# Designing a nanobody against a Bacteroidota four helix bundle protein

The target is a four helix bundle protein from Bacteroidota.

Target sequence: MYTYNFEKLEIWQLSKNLTVMIYNTTKDFPDSEKFGITNQLRRAAVSIPTNIAEGVNKTSEKERSRYLQIAYGSSMEVISLLLISNELNYIYSEDLEKCRIIINEISNKINAYNRKLNTHSKS

Starting nanobody, numbered sequentially along the chain: QVQLQESGGGLVQAGGSLRLSCATSTHLSSLFAVAWFRQAPGKEREFVAVLDFVVDFTDYANSVKNRFTISRDNAKNTVYLQMNSLKPEDTAVYYCAADLSDLGGSSALGEINWGQGTQVTVSS

A model of the two together, with the target as the first chain:
């Protein structure tokens, strides 16, 4: 059985786990949000592992960094929407904090990777 | 812009069945999700069902759960709503809607495109 290289990356595994948590957490959001904040959260969450997987397959450091920047932005969108969802009483603070921990780890790993790319690529 | 066209509506007796189709002008793999909504005269538009193409997630409004099934045919770029055990309260104009989001991570809100609707009338 073939395992793609991105499956071996901790950052991808974390982002996959976050995505599953977002789908489960938003299950009980009101029907009025199914194409509102629920849809936005799920789309932003899926964007993280998708862009990590796409980026690691690029041969250009500029393109890899671009995809990782998109993943970083999506992680910020997820936490922003979760904070709003908590204010709207759609999720409990316990679930928010579980996601926050994972998002913080993802964003820190992206920042570390981007620092290495900027050190090696001066264009 | 993605075009959506509903079809399959009509008049049906209570207890009967209909299958609605939502044909899209693009591959379903380029969409994030398709949902069905309905609007009865004088009422607000309400959620019916959703199909997410990334993880094949489906969800339903409580009022239609176990009676309606959302599905897809990728080769025909079409999403279906199978409606069984129809009741007079299911009478409405049914709309499909597509989330056209580019998964490229833009913070801009995804564009939702709506079809024109198809009338479903359930007689008692």
């Amino acid at each position: 059985m073939y395992t793609y290289n991105f499956e071996k990356l901790e950052i991808w595994q974390l982002s996959k786990n976050l995505t599953v948590m977002i789908y489960n957490t938003t299950k009980d959001f009101p029907d009025s949000e199914k194409f509102g904040i629920t849809n936005q959260l799920r789309r932003a969450a899926v964007s993280i592992p998708t862009n990590i997987a796409e980026g690691v397959n690029k041969t250009s450091e500029k393109e890899r960094s671009r995809y990782l920047q998109i993943a970083y932005g999506s992680s910020m969108e997820v936490i922003s929407l979760l904070l709003i969802s908590n204010e709207l009483n759609y999720i409990y603070s316990e679930d928010l904090e579980k996601c926050r921990i994972i998002i913080n780890e993802i964003s820190n790993k992206i920042n570390a990777y981007n620092r290495k790319l900027n050190t090696h690529s001066k264009s | 812009q993605v075009q959506l066209q509903e079809s399959g509506g009509g008049l049906v007796q209570a207890g009967g069945s209909l299958r609605l189709s939502c044909a899209t002008s693009t591959h379903l793999s380029s969409l994030f999700a398709v949902a069905w909504f309905r609007q009865a005269p004088g009422k607000e538009r309400e959620f019916v069902a959703v199909l997410d193409f990334v993880v094949d997630f489906t969800d339903y409004a409580n009022s239609v759960k176990n009676r309606f099934t959302i599905s897809r045919d990728n080769a025909k770029n079409t999403v279906y709503l199978q409606m069984n055990s129809l009741k007079p309260e299911d009478t409405a104009v049914y709309y499909c809607a597509a989330d056209l989001s580019d998964l490229g991570g833009s913070s801009a809100l995804g564009e939702i495109n709506w079809g024109q609707g198809t009338q479903v009338t359930v007689s008692s």

All structures and outcomes here are computed predictions, and none rests on a binding measurement.

## Trial 1: p.Ser107Gly and p.Ile112Leu

With p.Ser107Gly and p.Ile112Leu, both in CDR3, the nanobody scores far below its parent, the starting design. Ser107 only grazes the target's Glu77, while Ile112 rests against the target's Phe35. The variant has no reliable placement; a looser loop or a poorer fit around Phe35 could be responsible.

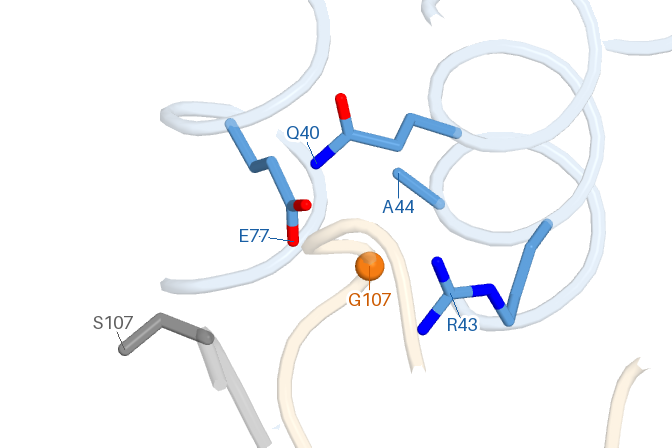
p.Ser107Gly overlaid on the parent's pose, with the old side chain gray, the new orange, and target Gln40, Arg43, Ala44 and Glu77 blue. Throughout, dashed lines are the polar contacts of just the one model drawn; the text follows the consensus of the predictions, so the two can differ.

## Trial 2: p.Leu100Val and p.Ala108Ser

The CDR3 pair p.Leu100Val and p.Ala108Ser is superior by the score and is carried forward. Position 100 makes no lasting target contact with either side chain. Ala108 brushes the target's Arg43, whereas serine settles against its Glu77, and the binder's Leu103 leaves target Val46. A small polar group plausibly suits glutamate, but neither edit is tested alone.

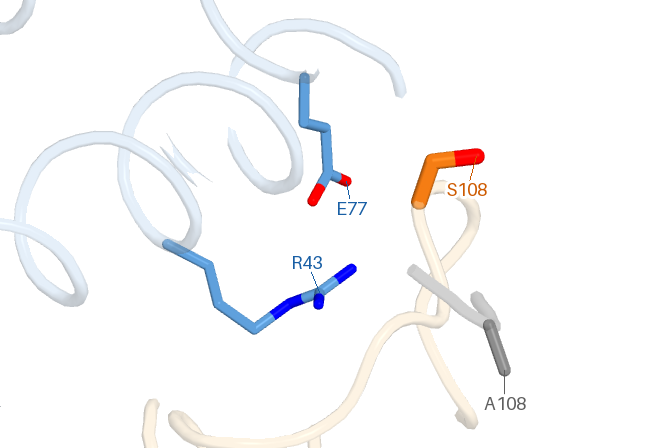
p.Ala108Ser near target Arg43 and Glu77, with the old binder overlaid on the new pose.

## Trial 3: p.Asp99Met

p.Asp99Met, in CDR3, scores above the parent and replaces it. Aspartate hydrogen-bonds to the target's Asn39 and forms a salt bridge with its Arg43. Methionine gives up both bonds and lies against target Phe35, Asn39, Gln40 and Arg43, suggesting that a flexible nonpolar chain fills this space better.

The pose also shifts. The binder's Tyr60 gains a backbone hydrogen bond to target Lys34, though its Lys65 now sits near that like charge. Binder Asp102 meets Arg43, while Ala33, Phe57 and Ser101 each lose a contact.

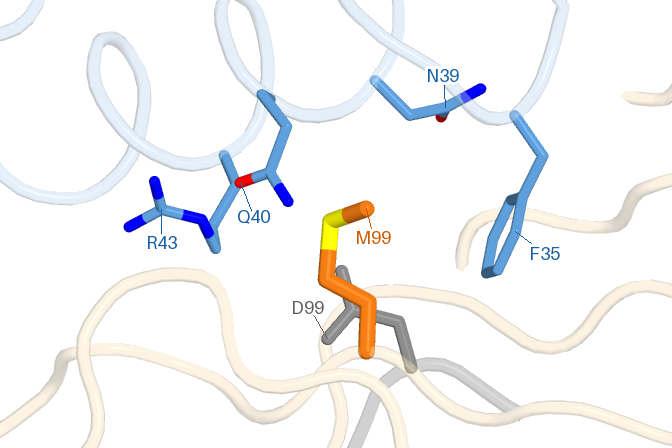
p.Asp99Met among target Phe35, Asn39, Gln40 and Arg43.

## Trial 4: p.Phe32Ser

By the score, p.Phe32Ser is far inferior. This CDR1 phenylalanine lies against the target's Asn39, Arg42, Arg43 and Val46. Serine probably leaves that helical surface uncovered, and the predicted complex becomes uncertain.

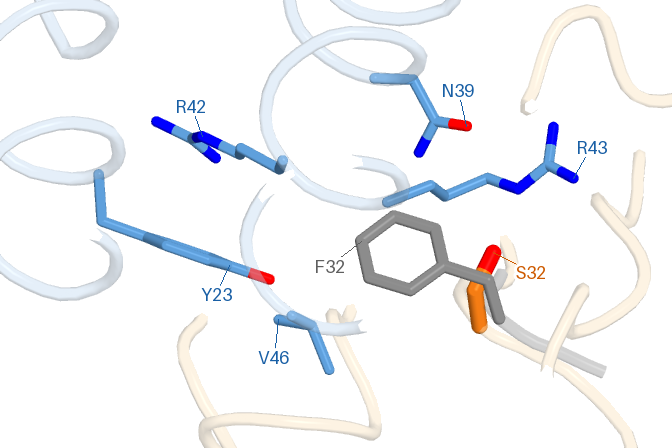
p.Phe32Ser beside target Asn39, Arg42, Arg43 and Val46.

## Trial 5: p.Phe32Val and p.Phe57Asn

Combining p.Phe32Val with p.Phe57Asn puts the design far below the parent. Both rings, one in CDR1 and one in CDR2, touch the target's Arg42, and without them no dependable pose emerges. Arginine often pairs well with aromatic faces, but the two losses cannot be separated.

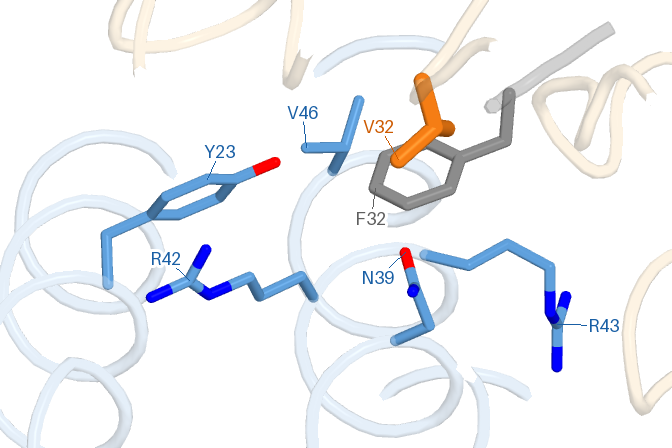
p.Phe32Val beside target Asn39, Arg42, Arg43 and Val46.

## Trial 6: p.Met99Glu

p.Met99Glu scores far below the parent. Methionine's contacts with target Phe35, Asn39, Gln40 and Arg43 give way to an unresolved binding mode. Charge alone cannot explain this, since aspartate held a pose here; the longer glutamate may push its carboxylate somewhere it is poorly satisfied.

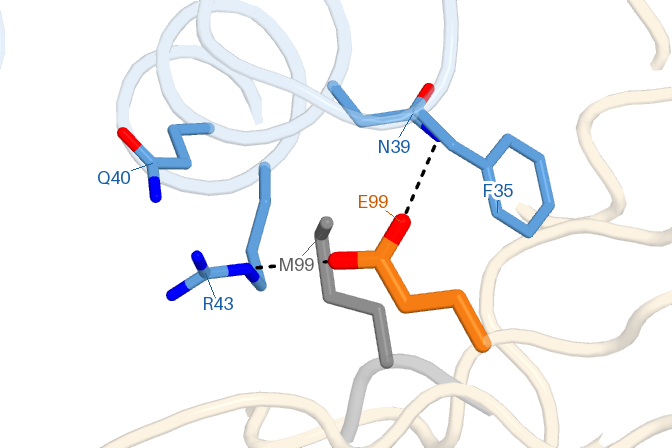
p.Met99Glu among target Phe35, Asn39, Gln40 and Arg43.

## Trial 7: p.Ala97Leu

The p.Ala97Leu variant is much inferior by the score. Ala97, at the base of CDR3, just reaches the target's Phe35, and with leucine the nanobody cannot be placed convincingly. The larger chain probably crowds the space that ring occupies.

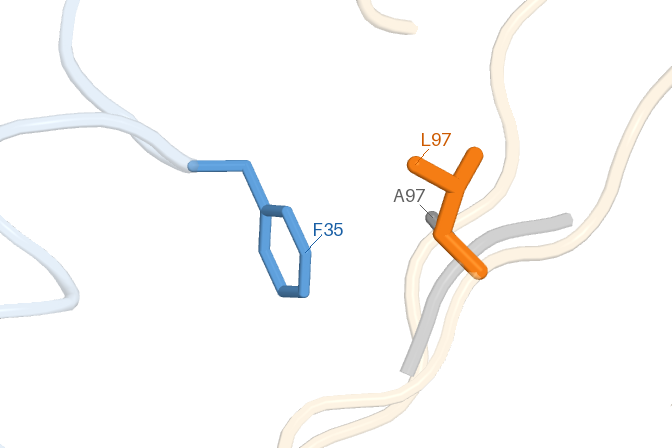
p.Ala97Leu next to target Phe35.

## Trial 8: p.Phe32Trp

With p.Phe32Trp, the design falls far below the parent. Tryptophan is still aromatic, yet the arrangement on target Asn39, Arg42, Arg43 and Val46 is no longer predicted reliably. The site appears to select for size and shape as well as ring chemistry.

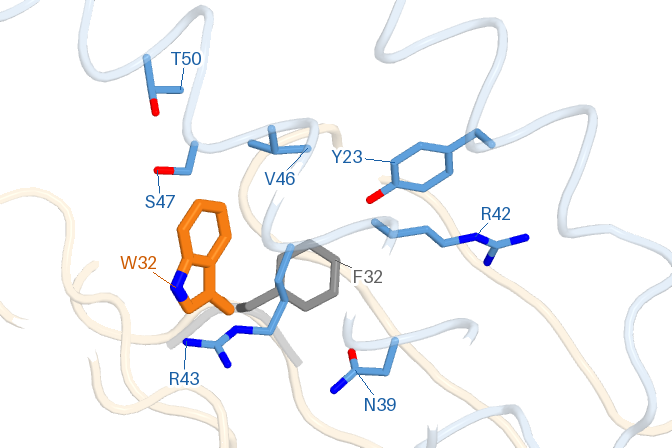
p.Phe32Trp near target Tyr23, Asn39, Arg42, Arg43 and Val46.

## Trial 9: p.Gly110Lys

p.Gly110Lys proves far inferior by the score. This CDR3 glycine makes a backbone hydrogen bond to the target's Gln40, and the lysine variant has no settled pose. Lysine may disturb the loop's turn, or bring unwelcome positive charge near target Arg43.

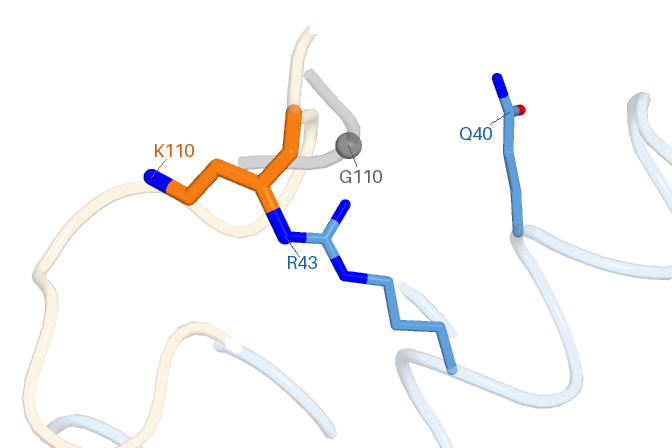
p.Gly110Lys beside target Gln40 and Arg43.

## Trial 10: p.Phe32Leu

For p.Phe32Leu, the score is far below the parent's. Leucine keeps the position hydrophobic, but the placement becomes doubtful. Presumably its branched chain cannot reproduce the flat ring's fit against target Asn39, Arg42, Arg43 and Val46.

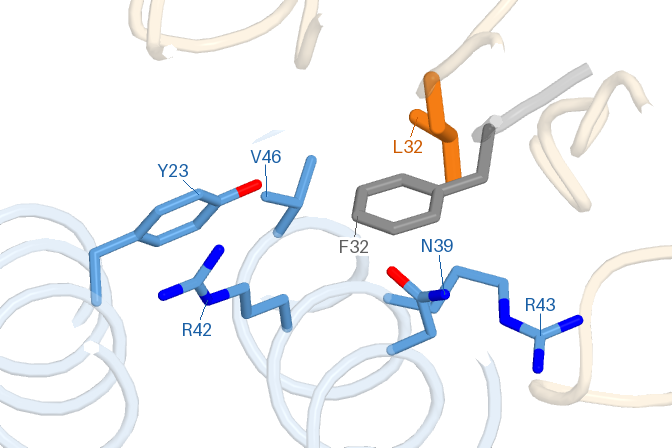
p.Phe32Leu facing target Asn39, Arg42, Arg43 and Val46.

## Trial 11: p.Leu109Val

p.Leu109Val scores about level with the parent, which is retained. In CDR3, leucine skims the target's Arg43 and Glu77, and valine skims only Arg43. The binder's Asp102 gains a hydrogen bond to target Ser47, without evident benefit. Side chain 109 seems to contribute little in this pose.

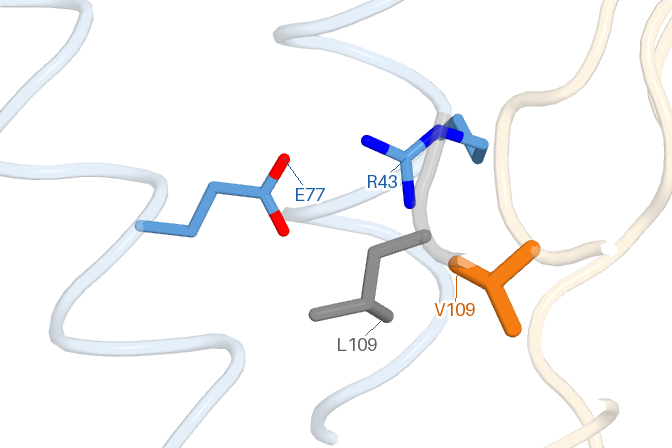
p.Leu109Val near target Arg43 and Glu77.

## Trial 12: p.Ala97Arg and p.Gly104Val

Together, the CDR3 edits p.Ala97Arg and p.Gly104Val are greatly inferior by the score. Ala97 borders the target's Phe35, while the Gly104 backbone hydrogen-bonds to its Asn51 and Arg66. No trustworthy complex remains. Arginine could crowd Phe35, as leucine seemed to, and valine could restrict the loop's backbone; either might suffice.

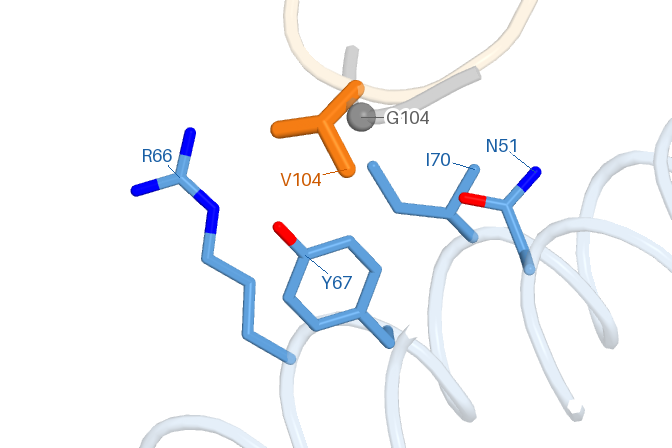
p.Gly104Val near target Asn51, Arg66, Tyr67 and Ile70.

## Trial 13: p.Ala35Val and p.Val55Gly

The design carrying p.Ala35Val and p.Val55Gly scores far below the parent. In the parent, CDR1's Ala35 touches the target's Phe35, and CDR2's Val55 leans on the target's Tyr23. The variant's pose is uncertain, perhaps from crowding one ring, uncovering the other, or both.

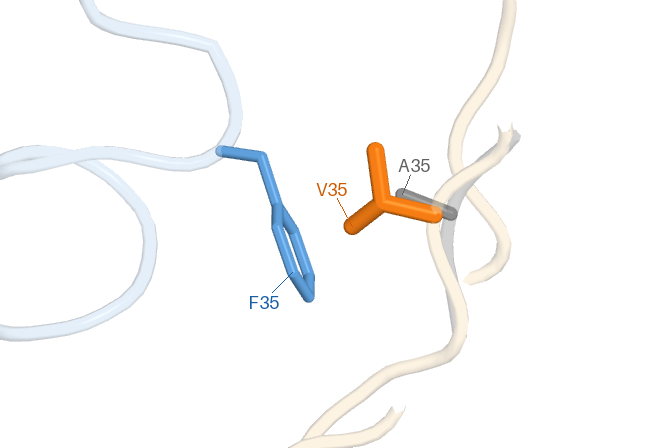
p.Ala35Val overlaid on the parent's pose, next to target Phe35.

## Trial 14: p.Leu103Trp and p.Leu109Gly

p.Leu103Trp with p.Leu109Gly scores above the parent, and both CDR3 edits are kept. Leu103 contacts the target's Thr50, Asn51 and Glu54, whereas tryptophan covers Val46, Ser47 and Thr50, a less polar stretch that may suit a broad ring. Gly109 still grazes target Arg43 but no longer Glu77.

Elsewhere, the binder's Ala97 closes on target Phe35, its Phe32 leaves Val46, and its Gly104 loses the backbone bonds to Asn51 and Arg66. Tryptophan is a tempting explanation for the gain, but no variant isolates it.

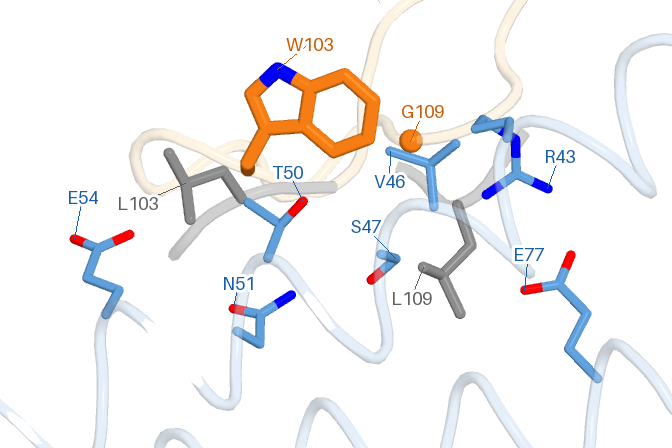
p.Leu103Trp and p.Leu109Gly along target Arg43, Val46, Ser47, Thr50, Asn51, Glu54 and Glu77.

## Trial 15: p.Asp52Ile

The CDR2 edit p.Asp52Ile is far inferior by the score. Aspartate both touches and hydrogen-bonds to the target's Tyr23; isoleucine keeps only the touch. The binder's Ala33 regains target Phe35, but Asp59 loses its packing and Tyr60 its backbone bond with target Lys34, and Asp102 no longer rests on Arg43. The Tyr23 bond may therefore help align the wider interface.

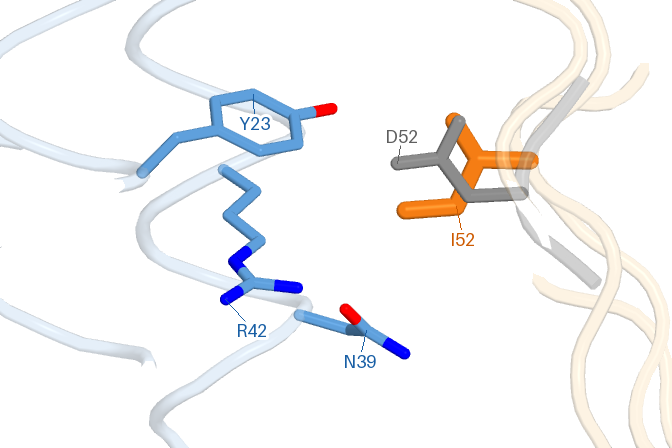
p.Asp52Ile beside target Tyr23, Asn39 and Arg42.

## Trial 16: p.Phe32Leu

Applied to the current parent, p.Phe32Leu scores far below it. Phenylalanine now contacts only target Asn39, Arg42 and Arg43, yet leucine again leaves the binding mode undefined. The ring evidently matters even without Val46.

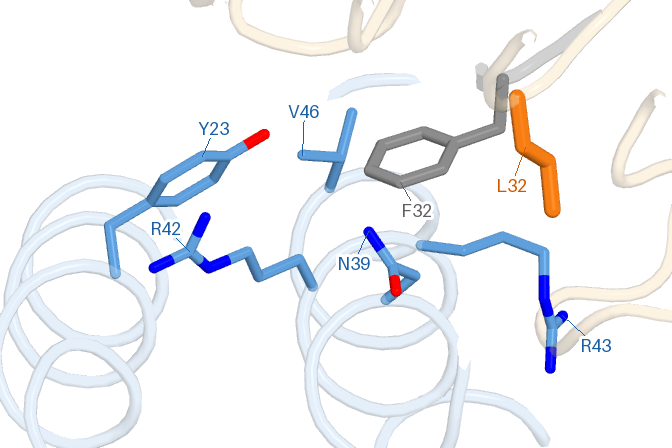
p.Phe32Leu overlaid on the parent's pose, near target Asn39, Arg42, Arg43 and Val46.

## Trial 17: p.Asp52Lys

p.Asp52Lys drops the design far below the parent. The aspartate bonded to target Tyr23 is gone, and no credible pose is found. Like isoleucine, lysine lacks a side-chain hydrogen-bond acceptor, and its charge may also be repelled by the target's nearby Arg42.

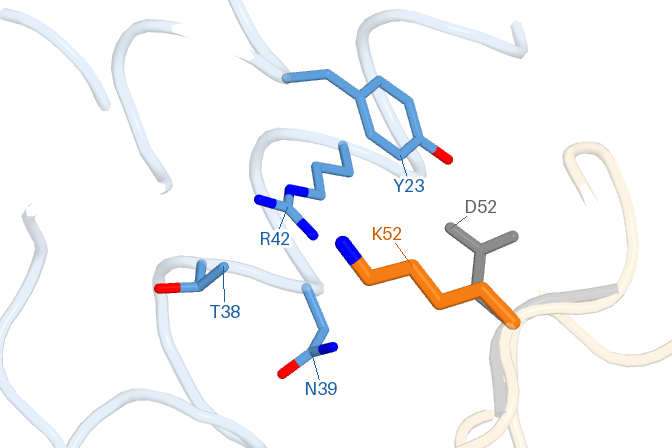
p.Asp52Lys overlaid on the parent's pose, near target Tyr23, Thr38, Asn39 and Arg42.

## Trial 18: p.Phe53Leu

By the score, p.Phe53Leu is superior, and it is kept. Neither side chain at this CDR2 position touches the target consistently, so the contacts do not explain the gain.

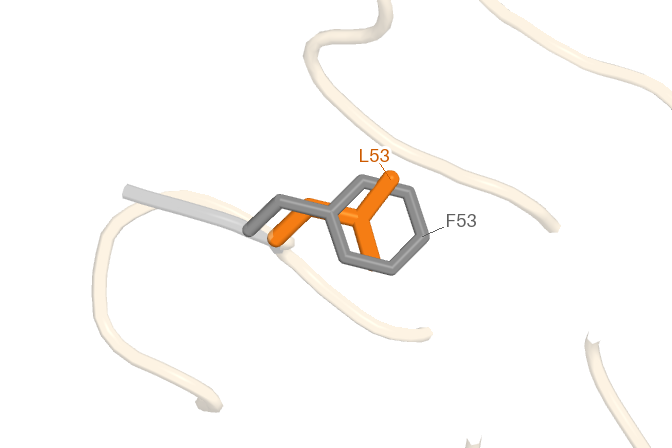
p.Phe53Leu, with no target residue close enough to be drawn.

## What the target wants from a binder

The best design comes from trial 18 and carries p.Phe53Leu, p.Asp99Met, p.Leu100Val, p.Leu103Trp, p.Ala108Ser and p.Leu109Gly. It scores far above the start, and its interface is predicted with confidence.

Final sequence: QVQLQESGGGLVQAGGSLRLSCATSTHLSSLFAVAWFRQAPGKEREFVAVLDLVVDFTDYANSVKNRFTISRDNAKNTVYLQMNSLKPEDTAVYYCAAMVSDWGGSSSGGEINWGQGTQVTVSS

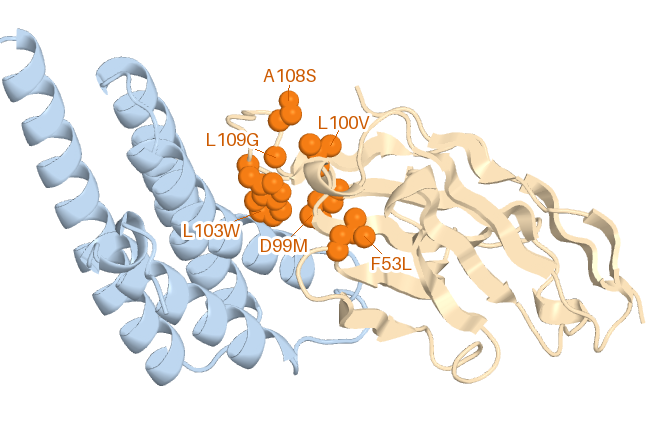
The final complex, with the target pale blue, the binder pale orange, and side chains that differ from the start as orange spheres.

The predictions favor a snug pocket for the target's Phe35, lined by the binder's Ala35, Phe37, Phe47, Val50, Ala97, Met99 and Ile112. Position 97 does best small, and position 99 flexible and nonpolar. Along the adjoining target helix, they favor phenylalanine at binder position 32, against Asn39, Arg42 and Arg43. Trp103 extends the coverage over Val46, Ser47 and Thr50, though it arrived with a second edit.

Among polar contacts, the predictions favor a short acceptor at binder position 52 for target Tyr23, with Val55 alongside. The final model also pairs binder Asp59 and Asp102 with target Lys34 and Arg43, while binder glycines 104, 105 and 110 make backbone bonds to target Glu54, Arg66 and Gln40; of these, only Gly110 was edited alone.

The edits to avoid, by these predictions, are smaller or larger replacements for Phe32, bulk at 97, glutamate at 99, loss of the acceptor at 52, and lysine at 110.